# Substitutions in a minibinder against a DUF1722 protein

The target was a DUF1722 domain-containing protein from Lactobacillales.

Target sequence: MNQREAQQEWARWKYYVMARSQAEYLSLRQLFSGNQWDEEKEKSFVASLQRIQKLPANPKAMRNAYEHVWGYYKKQATSDERATFYQKLTAISETKDEALAYLRYLNEKYPNQYLTDSKLFT

Starting binder sequence: QNYNEDYLKNDPDFQFELKAFKRYVKKHGDKRYIGLSDEEKFEAFAVAYVKKPGATFDKYLEAD

Backbone model:
Amino acid sequence: MNQREAQQEWARWKYYVMARSQAEYLSLRQLFSGNQWDEEKEKSFVASLQRIQKLPANPKAMRNAYEHVWGYYKKQATSDERATFYQKLTAISETKDEALAYLRYLNEKYPNQYLTDSKLFT
Amino acid sequence: QNYNEDYLKNDPDFQFELKAFKRYVKKHGDKRYIGLSDEEKFEAFAVAYVKKPGATFDKYLEAD
């Protein structure tokens, strides 16, 4: 996979990764922020995605990622929608997550193609 | 500079964090950065973004 294809794939995965582990997100962010792309970086990226998909739920990472995604809707959302999002965000636990589904609802109401294609929503 | 400028300019996450950095600079009156142009702030932030641990940037997100 060439650099452009990998950058597009990373764009689809970044919020999923952020919701699983902030450390893994930052590592991959640095991997793509430099000027070079080679086979070693491609292998590292693919291996990291496989590992990250096996991580257990992490409410702290989930809250961080969902609040980041909320930023895309913040200016368009109503005060009731803001209150509902933060209510669901603070209620996240290892066994409860109503915030992700609410973000999907917001993206249906206020479409953003970058987020529509995200692995976080799909 | 060791960062991919075109990639970062088109990355919504980088742009989101750059905006948070600019808000932090304005809120705290950080003299290292407050007098810089938008281009100069971009360069300063981009250099840090690719080199420093992600925890370095948590303070900029507080304003959200």

All structures and binding effects described here were predicted by computer, and none was measured in a laboratory.

Round 1. Leu8Ser/Lys51Tyr ranked lower than the starting binder, which remained the working design. Binder Leu8, in helix 1, had only grazed target Ser33, and Lys51, in helix 3, had no consistent partner. The variant could not be placed reliably on the target, and such sparse contacts did not explain why.

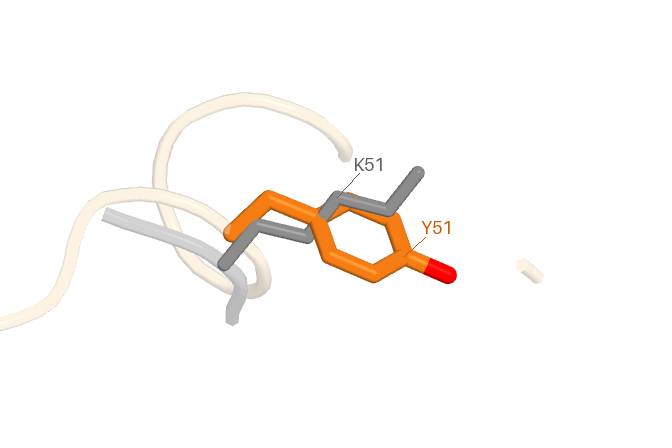
Lys51Tyr is overlaid on the earlier pose, with the old side chain gray and the new one orange; target residues, blue in other close-ups, are too distant to be drawn. Throughout, dashed lines are the polar contacts of just the one model drawn; the text follows the consensus of the predictions, so the two can differ.

Round 2. Asp13Leu was predicted to be damaging and was dropped. From helix 2, the binder's aspartate had rested against target Lys14 and Tyr15, forming a salt bridge with the first and a hydrogen bond with the second. A leucine side chain can do neither, which probably explains why no convincing binding arrangement emerged.

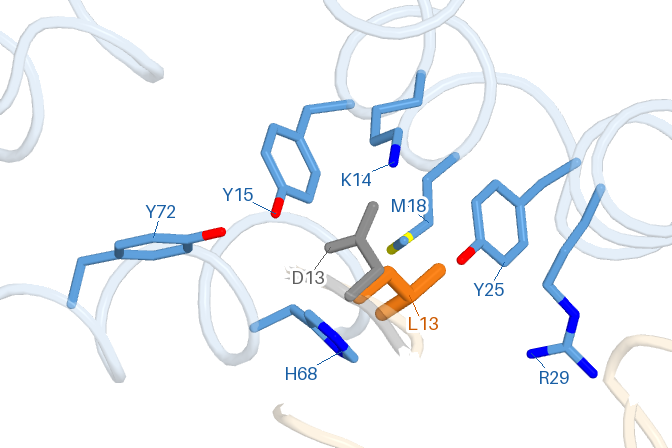
Asp13Leu is overlaid on the earlier pose among target Lys14, Tyr15, Tyr25, His68 and Tyr72.

Round 3. Gly54Glu ranked far higher and became the working design. Like the glycine before it, this helix 4 glutamate only brushed target Leu26. The gains lay nearby: the backbone of binder Val50 hydrogen-bonded to target Gln30, while binder Pro53 and Phe57 settled against target Leu26 and Gln22, respectively. Glutamate favors a helix much more than glycine does, so it may have steadied this segment and positioned its neighbors.

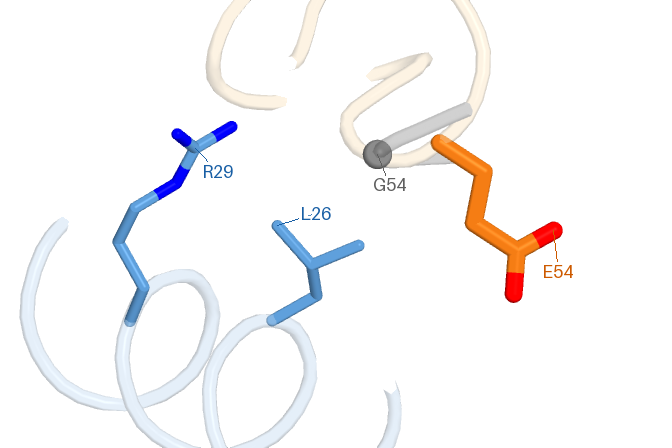
Gly54Glu is shown beside target Leu26 and Arg29.

Round 4. Asn4Thr was predicted to be severely damaging, so asparagine stayed. In the binder's opening loop, Asn4 had used its backbone to hydrogen-bond with target Asn35 and with the backbone of target Ser33. The threonine variant had no dependable placement. Threonine branches close to the main chain and may have disfavored the shape this loop needed.

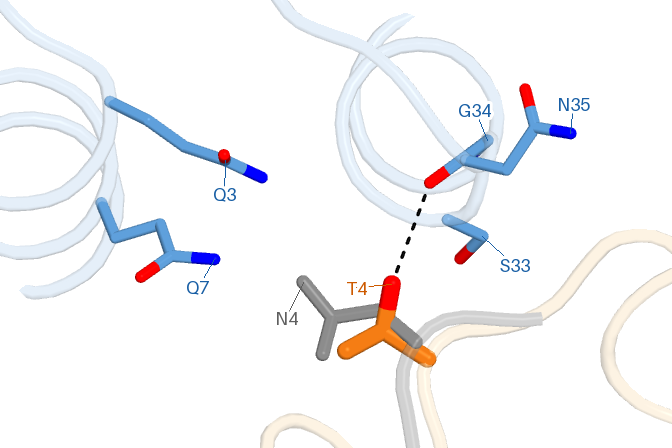
Asn4Thr appears with target Gln3, Gln7, Ser33, Gly34 and Asn35.

Round 5. Tyr7Asn/Val50Leu ranked far lower and was set aside. Binder Tyr7, in helix 1, had lain against target Gln7, Phe32 and Ser33, and Val50, in helix 3, had made its backbone bond to target Gln30. How the variant would sit was uncertain. Loss of the broad aromatic ring was a plausible cause, although this round could not separate the substitutions.

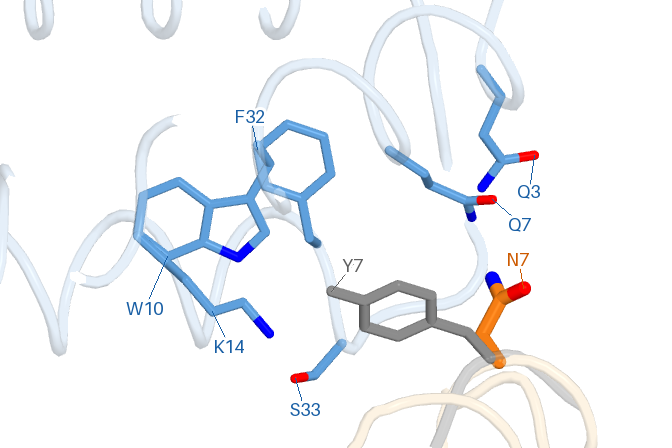
Tyr7Asn is superimposed on the earlier pose near target Gln7, Trp10, Phe32 and Ser33.

Round 6. With Asn4Leu, the binder ranked far below the working design, which was retained. Leucine leaned on target Ser33, but the backbone hydrogen bonds of position 4 disappeared, as did those from binder Tyr3 to target Asn35 and binder Val50 to target Gln30. A hydrophobic contact seemed a poor exchange for a close fit to this polar target loop.

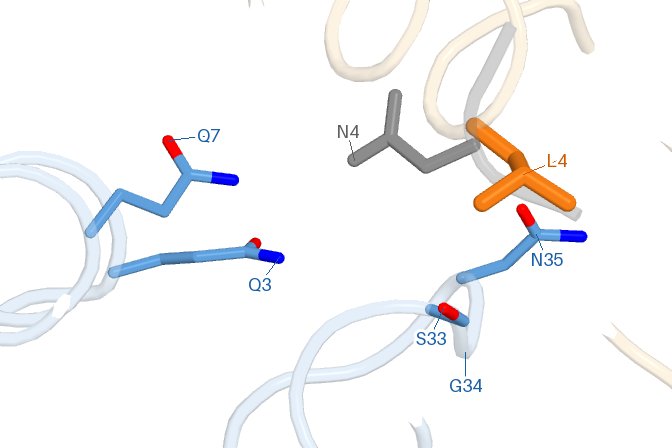
Asn4Leu is drawn with target Gln3, Gln7 and the loop from Ser33 to Asn35.

Round 7. Tyr49Phe/Glu54Asp was predicted to be strongly damaging, and neither substitution was kept. Binder residue 49 still lay against target Arg29 but lost its backbone hydrogen bond to it, while Asp54 skimmed target Leu26 as glutamate had. Binder Phe57 left target Leu26 and binder Asp58 left target His68, although binder Asp13 gained hydrogen bonds to target Tyr25 and His68. Aspartate's weaker preference for helices may have unsettled helix 4, but its effect was not isolated.

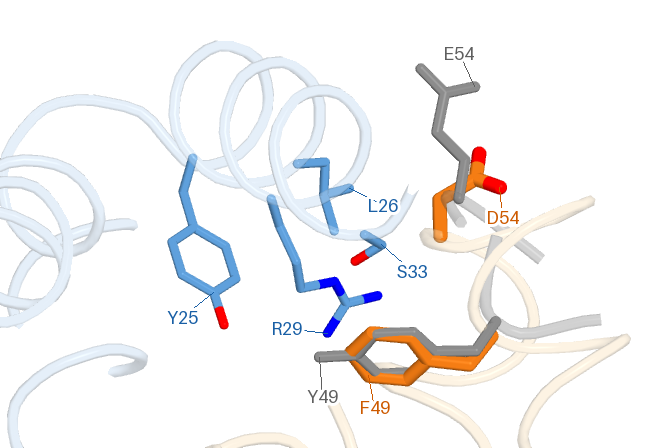
Tyr49Phe/Glu54Asp is shown with target Tyr25, Leu26, Arg29 and Ser33.

Round 8. Tyr3Met/Phe16Gln ranked much lower and was discarded. Binder Met3 preserved the backbone bond to target Asn35, and Gln16 reached target Gly71 and Tyr72, whereas phenylalanine had made no lasting contact. Farther away, binder Asp64 lost its salt bridge and backbone bond to target Arg82, binder Asp58 stopped resting on target His68, and binder Arg23 approached the similarly positive target Lys75. These distant changes may have outweighed the local gain.

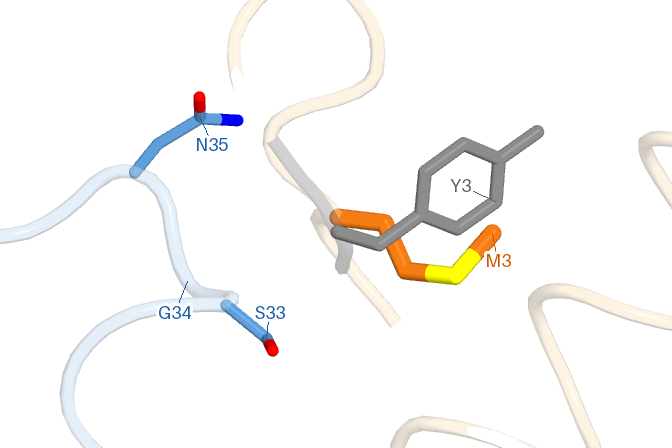
Tyr3Met appears beside target Ser33, Gly34 and Asn35.

Round 9. Phe16His/Leu61Val was predicted to be advantageous, and both substitutions entered the working design. The binder shifted, with His16 resting on target Tyr72 and the Val61 backbone bonding to target Lys74; Leu61 had merely grazed target His68. The backbones of binder Pro12 and Asp13 now hydrogen-bonded to target Tyr72, and Asp13 also bonded to target Tyr114. This closer engagement of helix 2 apparently made up for losing the backbone bonds of binder Tyr3 and Val50 and a salt bridge from binder Glu17 to target Arg29.

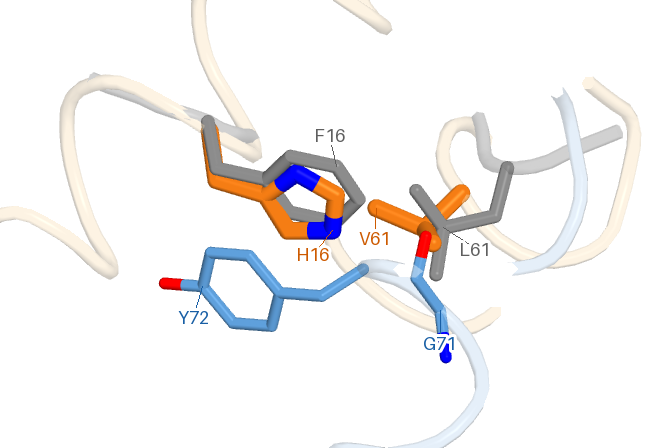
Phe16His/Leu61Val is shown with target Gly71 and Tyr72, the old binder overlaid on the new pose.

Round 10. Tyr7Ile/Phe57Arg ranked far lower, leaving the working design unchanged. Binder Tyr7 had covered target Gln7 and Phe32, while binder Phe57 had leaned on target His68. With both rings gone, the model gave no reliable arrangement for the complex. Lost aromatic packing was a reasonable explanation, though either site could have been responsible.

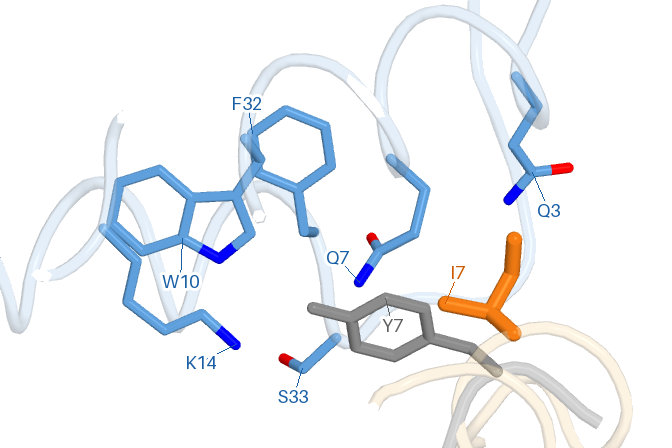
Tyr7Ile is drawn among target Gln7, Trp10, Lys14, Phe32 and Ser33.

Round 11. Asn4Tyr was predicted to be highly damaging and was not adopted. Binder Asn4 had lain against target Asn35 and shared a backbone hydrogen bond with target Ser33. Tyrosine instead covered target Ser33 and Gly34, with a backbone bond to Asn35. Binder Tyr3 also gained contacts with target Gln3 and Gln7, and binder Glu54 with target His68. Despite these additions, the bulky ring seemed to suit the meeting of the two loops poorly.

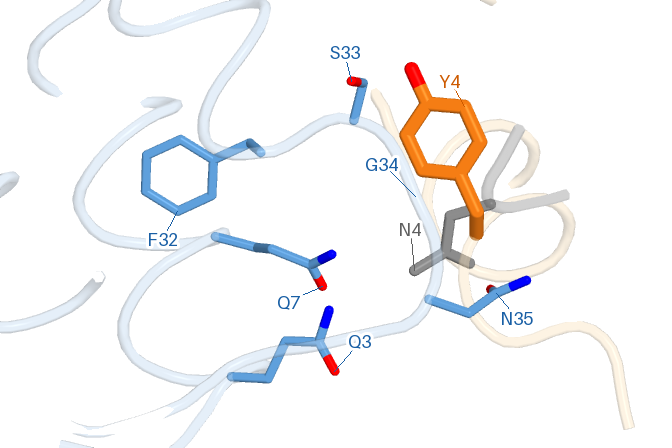
Asn4Tyr appears with target Gln3, Gln7, Phe32, Ser33, Gly34 and Asn35.

Round 12. Tyr7Asn, this time alone, ranked lower, and tyrosine was retained. The binder's ring had fitted against target Gln7 and Phe32, whereas the short amide made only glancing contact with target Gln7 and Gly34. This supported the idea that position 7 needed a broad side chain able to reach the target's phenylalanine.

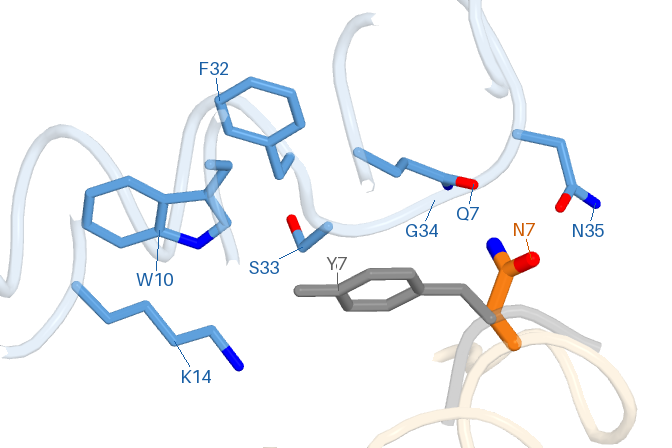
Tyr7Asn is shown near target Gln7, Trp10, Phe32 and Gly34.

Round 13. The pair Pro12Val/His16Asn ranked far lower and went no further. Binder Val12 touched target Tyr72 and Tyr114 but lacked proline's backbone bond to Tyr72, a residue that binder Asn16 scarcely reached. The binder moved, gaining contacts around target Ser33 and Asn35, while its Asp13 lost packing against target Tyr15 and a backbone bond to Tyr72. Proline's rigidity, histidine's ring or both may have helped seat helix 2.

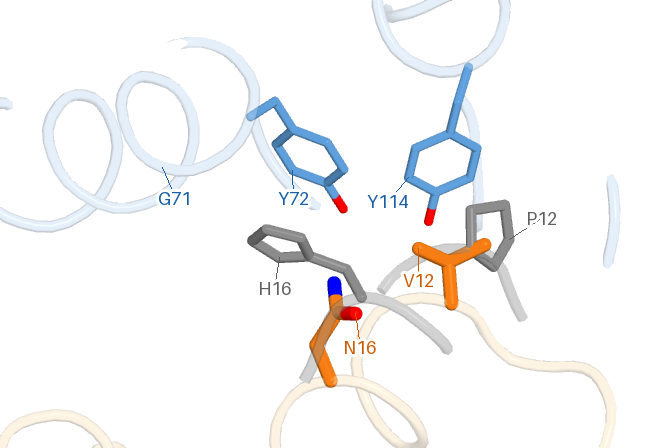
Pro12Val/His16Asn is drawn beside target Gly71, Tyr72 and Tyr114.

Round 14. Glu54Ser/Phe57Asn was predicted to be very damaging, so the working design stood. Binder Glu54 had hydrogen-bonded to target Gln22, but serine found no stable partner. At binder position 57, the ring against target His68 gave way to a faint contact with target Arg29. Some hydrogen bonds appeared elsewhere, but the backbones of binder Pro12 and Asp13 lost theirs to target Tyr72. Together, the shorter side chains probably anchored helix 4 less well.

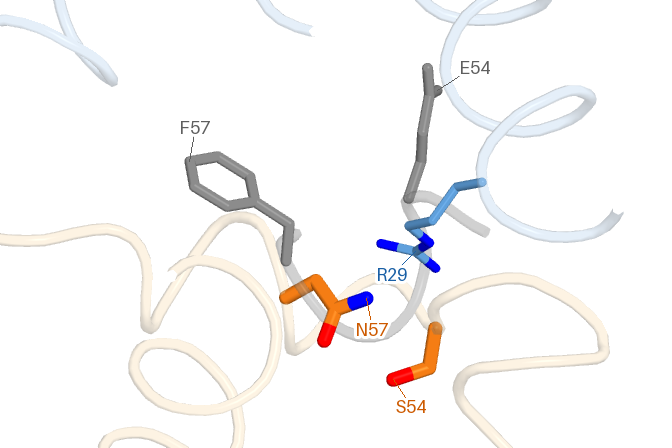
Glu54Ser/Phe57Asn is shown with target Arg29, the old binder superimposed on the new pose.

Round 15. Phe57Tyr/Glu62Arg ranked higher and was carried forward. Binder Tyr57 kept a ring against target His68. Binder Glu62 had sat near the equally negative target Glu67, and arginine replaced that repulsion with a salt bridge while preserving the backbone bond to target Lys74. The backbones of binder Tyr7 and Asn10 also gained bonds to target Gln7, though that of Asp13 lost its bond to target Tyr72. Charge reversal offered an appealing explanation, but neither substitution was tested alone.

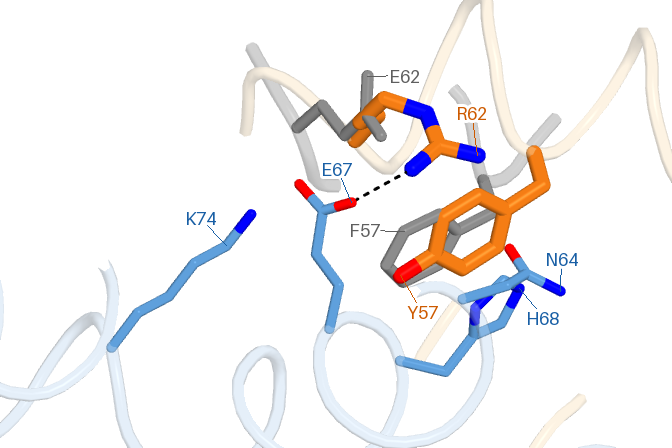
Phe57Tyr/Glu62Arg appears with target Asn64, Glu67, His68 and Lys74.

Round 16. Pro12Ile/Asp13Val was predicted to be severely damaging and was rejected. Binder Pro12 had contacted target Tyr72 and Tyr114, while Asp13 had paired with target Lys14 and hydrogen-bonded to target Tyr15, Tyr72 and Tyr114. In the shifted complex, isoleucine lay against target Gln8 and Ala11, and valine against target Trp10, Ala11 and Lys14. Binder Asp11 lost its salt bridge to Lys14 as well. As in round 2, a hydrophobic side chain appeared unable to replace the aspartate's polar network.

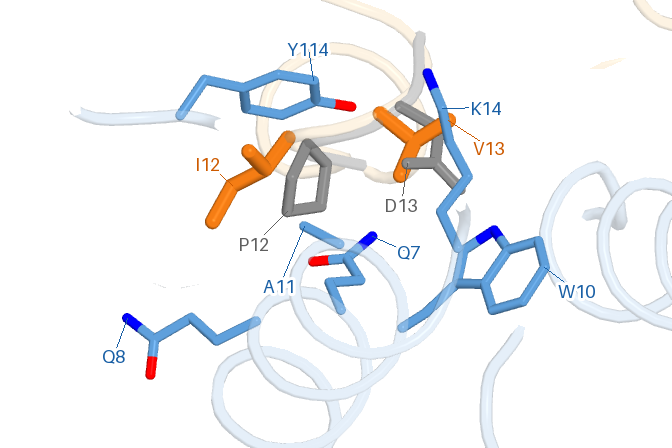
Pro12Ile/Asp13Val is drawn with target Gln8, Trp10, Ala11, Lys14 and Tyr114, the old binder overlaid on the new pose.

Round 17. Asn4Asp/His16Leu was predicted to be tolerated, ranking about level with the working design without replacing it. Binder Asn4 had bonded to the backbone of target Gly34 and rested on Asn35, whereas aspartate only brushed target Gln7 and Gly34. Binder Leu16 kept the contact with target Tyr72 and added Gly71. Binder Asp13 regained its backbone bond to Tyr72, while binder Tyr7 and Asn10 lost theirs to Gln7. Both substitutions may have been mild, or their effects may have canceled.

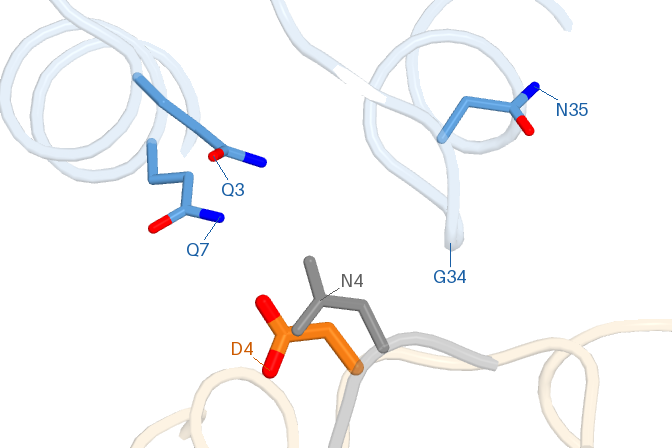
Asn4Asp is shown beside target Gln3, Gln7, Gly34 and Asn35.

The best design overall came from round 15 and carried Phe16His/Gly54Glu/Phe57Tyr/Leu61Val/Glu62Arg. It ranked far higher than the start, and its interface was predicted with confidence.

Final binder sequence: QNYNEDYLKNDPDFQHELKAFKRYVKKHGDKRYIGLSDEEKFEAFAVAYVKKPEATYDKYVRAD

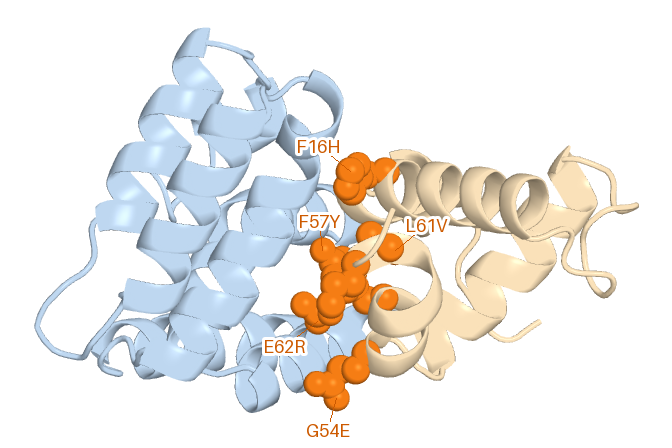
The whole final complex is shown with the target pale blue, the binder pale orange and the side chains that differ from the start as orange spheres.

Against this target, the predictions favored an aspartate at binder position 13, where it met target Lys14 and a group of tyrosines, flanked by binder Asp11 and Pro12. They also favored tyrosine at binder position 7, against target Gln7 and Phe32, and a small polar residue at position 4: asparagine, or possibly aspartate. At binder position 16, histidine and leucine both reached target Tyr72 in well-ranked designs, though neither was assessed alone.

In the binder's helix 4, the clearest predicted preference was for glutamate over glycine at position 54. Paired substitutions also pointed to an aromatic ring at 57 against target His68 and a positive charge at 62 opposite target Glu67, while Val61 contacted the target through its backbone. The predictions argued against hydrophobic residues at binder position 13, against threonine, leucine or tyrosine at 4, and against removing the ring at 7. Less directly, they also disfavored shortening the side chain at 54 or giving up the ring at 57.